# Nanobody substitutions against a TACK group phosphatase

The site poses a problem of mixed chemistry: leucine, isoleucine and phenylalanine side chains lie close to lysine, arginine and glutamate. A binder has to cover the greasy surface while leaving charged groups with water or a partner. The target is 3-deoxy-D-manno-octulosonate 8-phosphate phosphatase from the TACK group, possibly a single domain of it.

Target sequence: MPVWAAEGLGGSSLSVVVAFDVDGTLEVGDPKGPIKLEEVKRLKEAGFTVGIVGAKEKVEGLLRGLDFYMEGDPFKEKNLKELMRRYRPKLAIYVADRPSDREAALKAGFCYVKPDDFKLGDL

Starting nanobody: QVQLQESGGGLVQAGGSLRLSCAASGITISYKFVAWYRQTPGKQRERIAIIVFGDLTAYVDSVKGRFTISRDDAKNTMYLQMNSLIPEDTAVYYCNLSYIRGGELLSFWGRGTQVTVSS

This is the structural model for those sequences.
Amino acid sequence: MPVWAAEGLGGSSLSVVVAFDVDGTLEVGDPKGPIKLEEVKRLKEAGFTVGIVGAKEKVEGLLRGLDFYMEGDPFKEKNLKELMRRYRPKLAIYVADRPSDREAALKAGFCYVKPDDFKLGDL
Amino acid sequence: QVQLQESGGGLVQAGGSLRLSCAASGITISYKFVAWYRQTPGKQRERIAIIVFGDLTAYVDSVKGRFTISRDDAKNTMYLQMNSLIPEDTAVYYCNLSYIRGGELLSFWGRGTQVTVSS
């Protein structure tokens, strides 16, 4: 039986983590954002590790299709740091709409993208 | 028809450099994910560099600091600058363009270009 490390079996190891807020970011959020959760789930097919750092109640039934969920405020910075520890990605991105979200992302080592700047190519 | 065509491969001595180009036709690269992959015989194709969301880049550790991915949207072309090449970089290199439209992932591949690094 060949001995394989789990991380060495799959080929590509370029880990990119994309985390999304809900309110102000996803269409199901309050306030509504410009991004559909179903489109977020398609990023997994593009080879990204994808999940939510934000309010749970509007996305609870859809979490099964994502790699992670973590609570939003007041734990955003803490939870983004935990994602860095868990996944050790080569690139980590937080998509969220408020200045406090940008601050939390940068302190955790994430790049920050505003929801309106998040382009998925449907144009 | 969508077509991606790599060029710039070939034989190079260790320590040398190559610049790979990938010209797209039938589709624009703007707002899409651009990536380079490589494959050695008997191994799975590996994504080694990616640009996402405009200009955010990532690299696997084995090429970080030596390779630079870039794109020129006006020329509809993506690039891989490969410096300080070593024999272990010998592979077929593929460009990839992908994006999400209407809830679906669409992905297009080049035919590949051989890079051979001799000692």

Every structure and effect on binding here is a computed estimate, not a measurement. Numbering is sequential along each chain, with no antibody scheme. Each mutant makes one substitution in the working design, the best so far, and is compared with it. Residues belong to the nanobody unless assigned to the target.

## Mutant 1: Y to S at position 31

Y31, in CDR1, rests against target K119. The mutant, modelled with the target, is seemingly a much weaker binder. It finds no reliable pose, perhaps because serine is too short to replace the ring's contact with lysine.

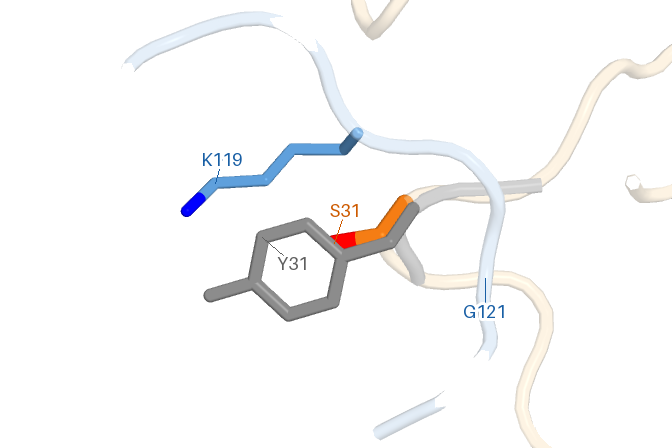
Y to S at position 31 near target K119 and G121, overlaid on the earlier pose, with the old side chain gray, the new one orange and target residues blue. Here and below, any dashes link polar atoms that lie close in one sampled model; a bond that most other predictions lack is treated as absent in the text.

## Mutant 2: Y to R at position 31

Arginine replaces the same ring beside target K119. Computed for this substitution: far weaker binding. The placement is uncertain. Length alone apparently cannot replace a flat aromatic face, and a positive charge may sit poorly near lysine.

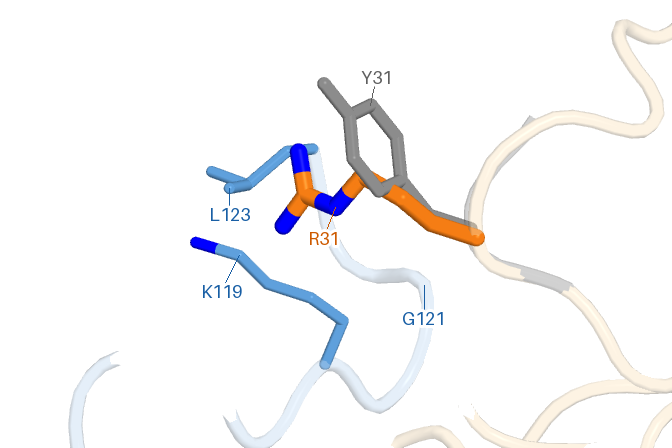
Y to R at position 31, overlaid on the earlier pose, with target K119, G121 and L123.

## Mutant 3: D to G at position 55

D55, in CDR2, has no lasting contact with the target. The predicted result is a large loss relative to the working design. No dependable complex emerges, and the contacts do not explain why. Glycine might loosen the loop that presents F53 and L56.

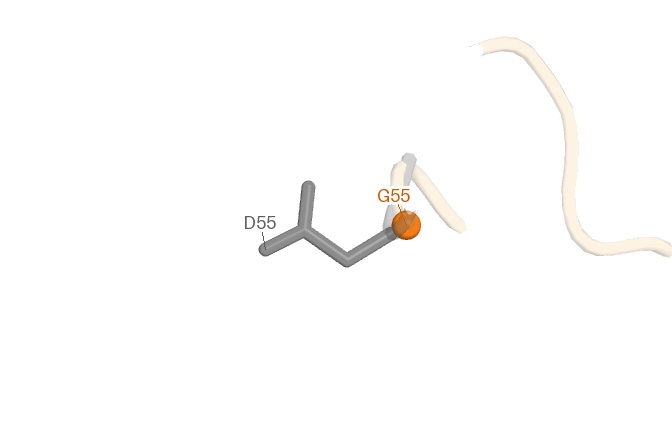
D to G at position 55, overlaid on the earlier pose, with no target residue near enough to draw.

## Mutant 4: F to E at position 33

F33, in CDR1, nestles against target L43, F48 and L120. In the model, this mutant appears to bind much more weakly. Its pose is unresolved, plausibly because a carboxylate gives up water among these nonpolar side chains and gains no partner.

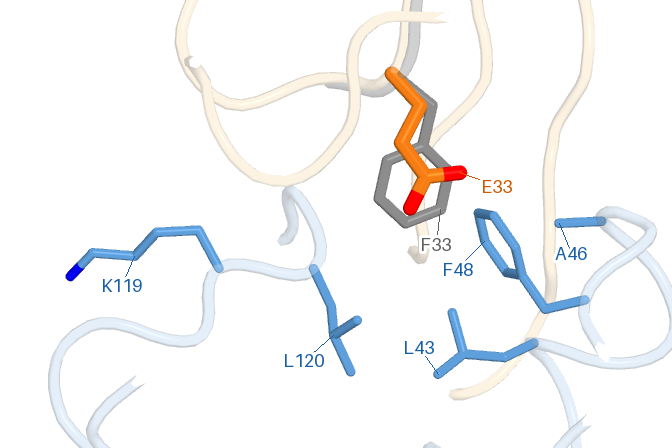
E in place of F33, overlaid on the earlier pose, with target L43, F48 and L120.

## Mutant 5: F to N at position 33

A neutral amide replaces the ring facing target L43, F48 and L120. Computed here: far weaker binding. Again no pose is trustworthy. Charge is therefore unlikely to be the whole problem, since both replacements remove a broad hydrophobic surface.

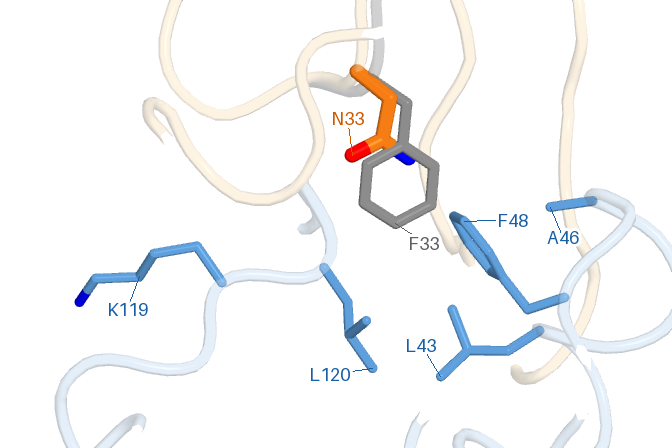
N in place of F33, overlaid on the earlier pose, with target L43, F48 and L120.

## Mutant 6: I to Y at position 100

I100, in CDR3, contacts target E39, R42, L43 and L120, and forms a backbone-to-backbone hydrogen bond with that L120. Predicted binding falls far below the working design's. The mutant has no settled placement. A rigid ring may not fit where the backbone is held so close.

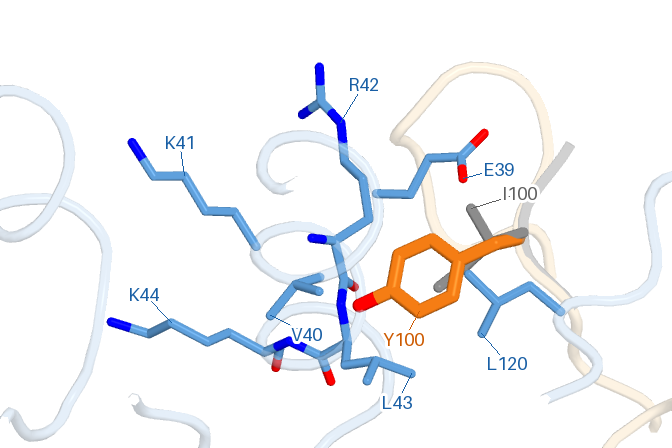
Y in place of I100, overlaid on the earlier pose, with target E39, R42, L43 and L120.

## Mutant 7: I to D at position 100

Aspartate replaces the isoleucine lying between target R42, L43 and L120. The modelled mutant is seemingly a much weaker binder. No convincing pose forms. Any attraction to target R42 is probably outweighed by lost hydrophobic contact and the nearby target E39.

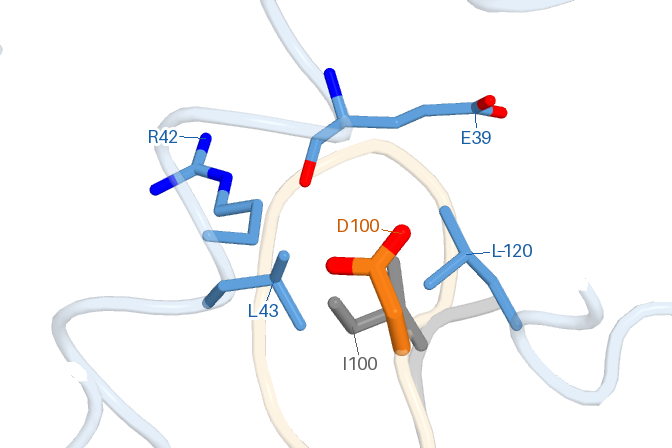
D in place of I100, overlaid on the earlier pose, with target E39, R42, L43 and L120.

## Mutant 8: I to V at position 100

Valine keeps the branching of I100, which touches target L43 and L120, but is one carbon smaller. The calculation gives far weaker binding. The complex is poorly defined, suggesting that this position needs isoleucine's shape as well as its nonpolar character.

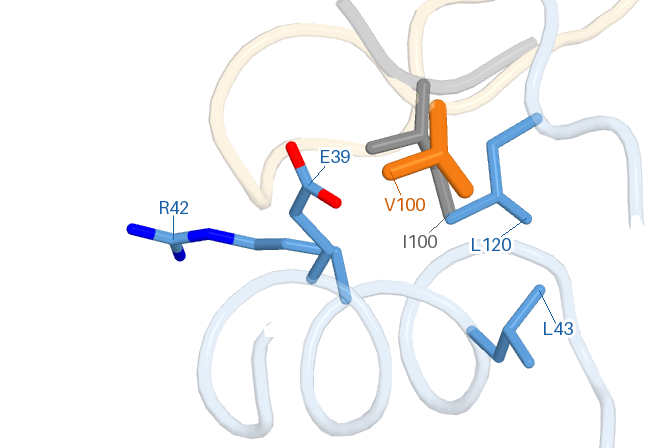
V in place of I100, overlaid on the earlier pose, with target E39, R42, L43 and L120.

## Mutant 9: R to Y at position 101

R101, in CDR3, makes no persistent target contact. The prediction is rough parity with the working design, which stays unchanged. Y101 grazes target D122, V60 gains contact with target S13, and E104 forms a salt bridge with target R42. Position 101 may be peripheral enough to accept either side chain.

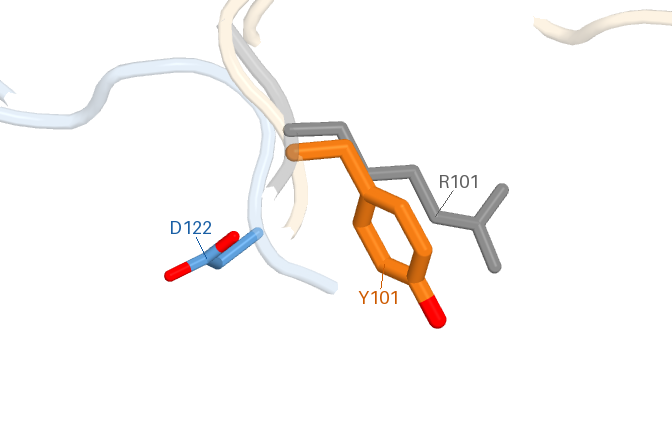
R to Y at position 101, with target D122.

## Mutant 10: F to L at position 53

F53, in CDR2, lies against target I93 and F118. Modelled with the target, this mutant looks like a much weaker binder. Its placement is unreliable. Leucine is hydrophobic too, so the ring's reach and flatness are probably what matter.

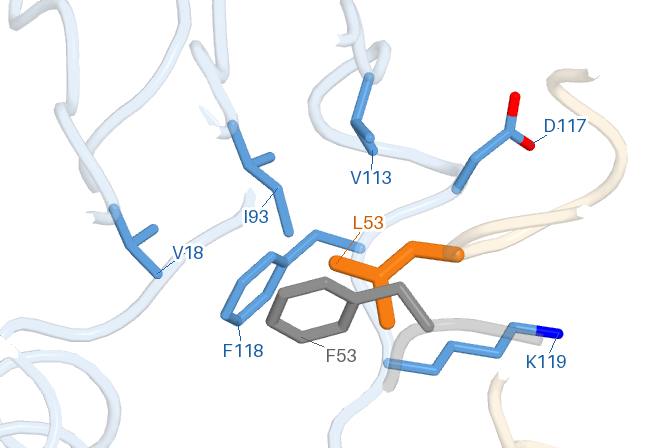
F to L at position 53, with target V18, I93 and F118.

## Mutant 11: I to H at position 100

Histidine replaces the isoleucine beside target R42, L43 and L120. Computed for this substitution: far weaker binding. No clear pose results. A polar ring seems to match this space no better than the larger, smaller or charged replacements.

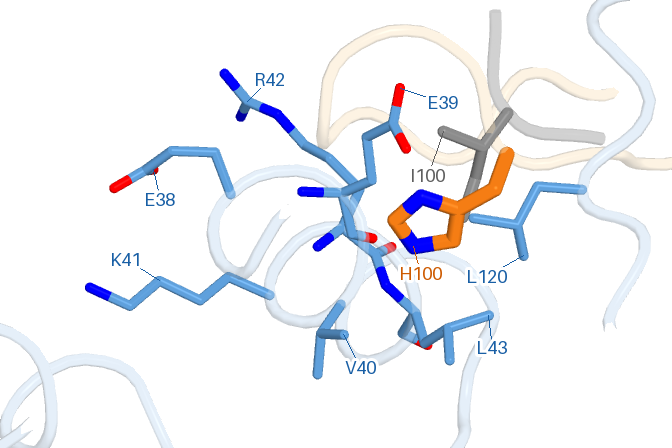
H in place of I100, overlaid on the earlier pose, with target E39, R42, L43 and L120.

## Mutant 12: S to A at position 98

S98, at the base of CDR3, has no sustained target contact. Predicted binding shows a gain, and this becomes the working design. A98 makes no steady contact either, but framework W109 now meets target W4. The effect may be indirect, with removal of the hydroxyl letting the loop settle differently.

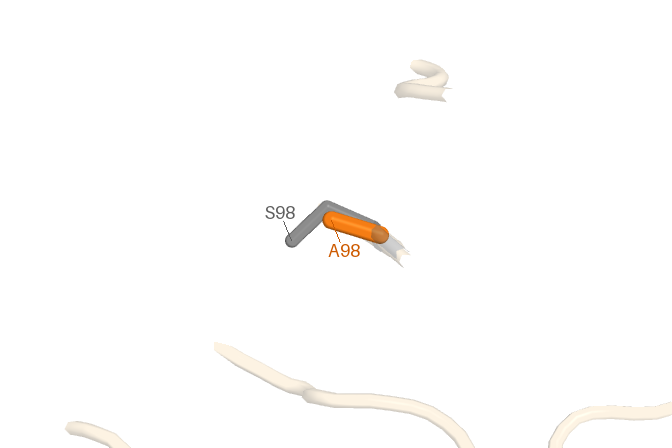
S to A at position 98, with no target residue near enough to draw.

## Mutant 13: V to L at position 52

V52, in CDR2, touches target F48. The mutant is seemingly a much weaker binder in the model. It lacks a credible pose. Leucine is longer and branches farther out, so it may crowd target F48 or displace neighbouring F53.

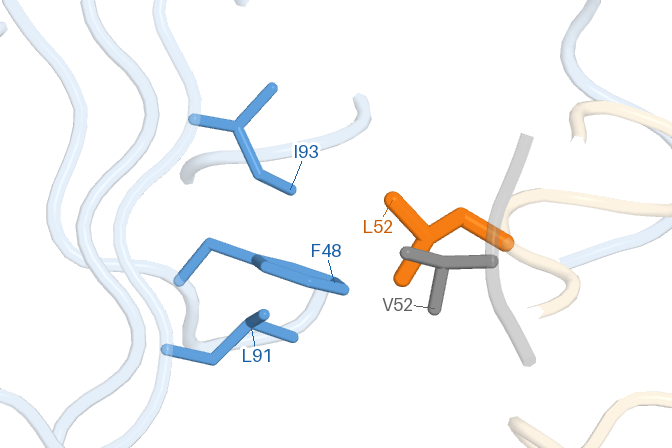
V to L at position 52, with target F48, L91 and I93.

## Mutant 14: V to L at position 34

V34, in CDR1, does not consistently reach the target. Computed for this mutant: tighter binding, so L34 joins A98 in the working design.

L34 only brushes target W4, while F53 gains target F48. Contacts disappear between I50 and target F48, A58 and target L91, and W109 and target W4. The extra bulk may help by adjusting how the loops sit, though these exchanges do not establish a cause.

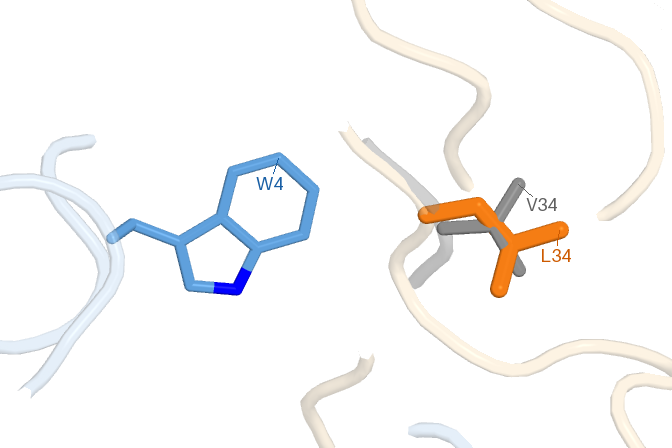
V to L at position 34, with target W4.

## Mutant 15: Y to D at position 31

In the working design, Y31 now leans on target L123. The predicted result is a large loss.

The pose shifts, and D31 makes only glancing contact with target G121 and D122. K32 loses its contact and hydrogen bond with target G121, and R47 its hydrogen bond to the backbone of target A46, although W109 regains target W4. As with serine and arginine, the missing ring is the likely cause, perhaps compounded by repulsion from target D122.

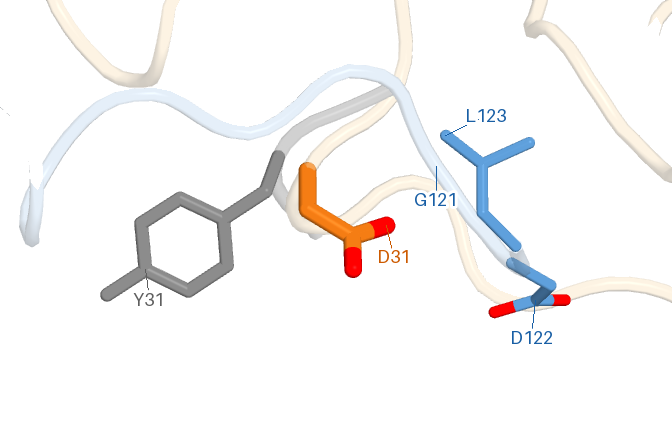
Y to D at position 31, with target G121, D122 and L123.

## Mutant 16: L to N at position 56

L56, in CDR2, covers target L91, I93 and C111. The modelled mutant is seemingly a stronger binder, and N56 is carried forward.

Asparagine touches the same residues. Elsewhere, W109 gains target E7, and R47 loses its hydrogen bond to the backbone of target G47. The contacts do not explain why a polar residue does better on this nonpolar strand surface; it may suit the loop's turn.

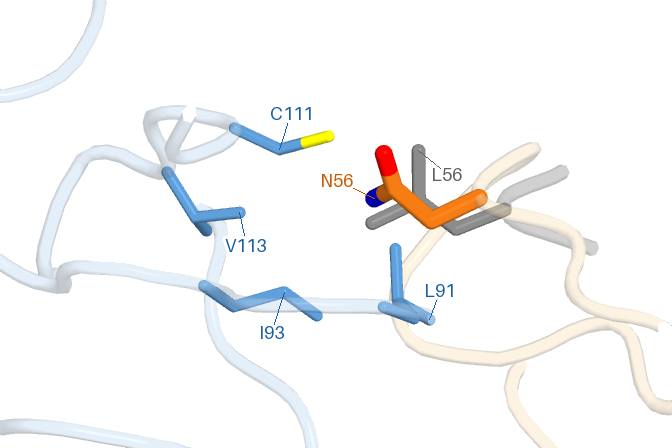
L to N at position 56, with target L91, I93 and C111.

## Mutant 17: E to P at position 104

E104, in CDR3, lightly touches target R42. The calculation gives weaker binding, and the working design stands. P104 skims target R42 and E45. Y31 gains a backbone hydrogen bond with target G121, but R101 loses a salt bridge with target D122. Proline may constrain the loop unfavourably, and it removes a negative charge near arginine.

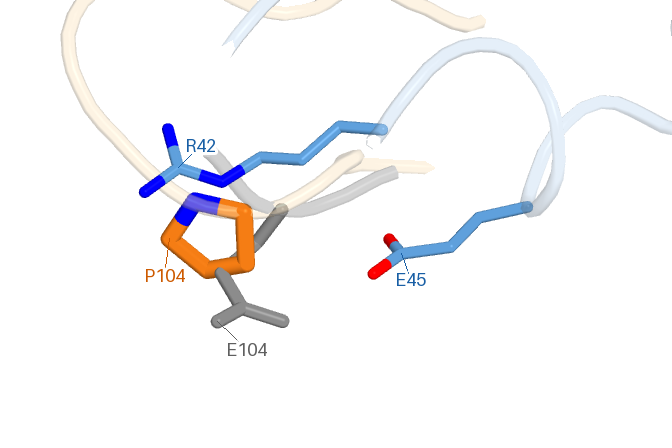
E to P at position 104, with target R42 and E45.

## Mutant 18: I to V at position 100

This substitution returns with A98, L34 and N56 in place. I100 contacts target R42, L43 and L120 and keeps its backbone hydrogen bond to the last. Predicted binding falls far below the working design's. The nanobody adopts a different pose, with V100 against target V16, G47 and F48. Isoleucine's extra carbon apparently helps anchor the original arrangement in both backgrounds.

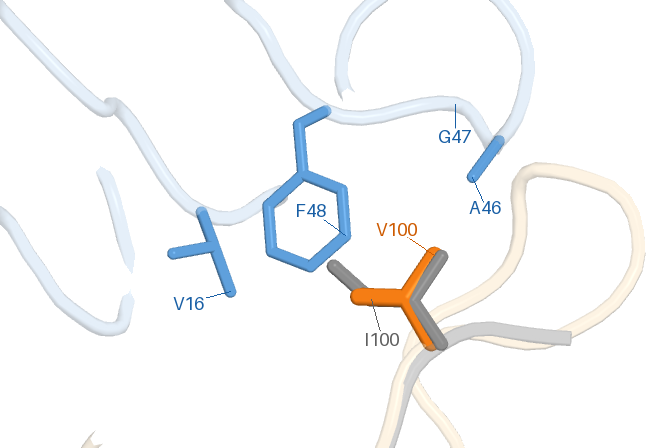
I to V at position 100, with target V16, G47 and F48 and the old binder laid onto the new pose.

## The final design and what the target favors

The best design is mutant 16, combining S to A at position 98, V to L at position 34 and L to N at position 56. It is predicted to bind far better than the start, with a confidently modelled interface.

Final sequence: QVQLQESGGGLVQAGGSLRLSCAASGITISYKFLAWYRQTPGKQRERIAIIVFGDNTAYVDSVKGRFTISRDDAKNTMYLQMNSLIPEDTAVYYCNLAYIRGGELLSFWGRGTQVTVSS

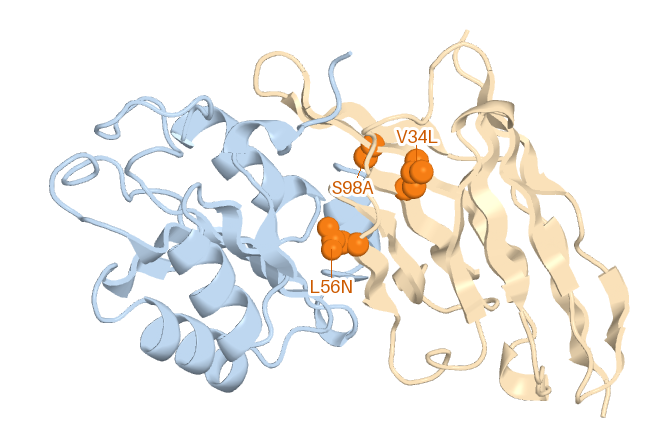
The final complex, with the target pale blue, the binder pale orange and the substituted side chains as orange spheres.

The predictions favor closely fitted hydrophobic side chains in all three loops. Position 31 wants an aromatic ring against target K119 and L123, and position 33 a large nonpolar group against target L43 and L120. F53 suits the patch of target V18, L43, F48, I93 and F118. Position 100 favors isoleucine beside target R42, L43 and L120, with its backbone bonded to that L120.

Polar contacts surround this core in the model: salt bridges join D61 to target K90 and R101 to target D122, while K32, R47 and G103 hydrogen-bond to target G121, A46 and R42, respectively. The importance of most of these remains untested.

The predicted gains come beside the anchors, from alanine at 98, leucine at 34 and asparagine at 56. The predictions disfavor small or charged residues at 31, polar ones at 33, leucine at 52 or 53, glycine at 55, proline at 104 and every replacement tried at 100. Even conservative substitutions at the anchors are expected to be costly.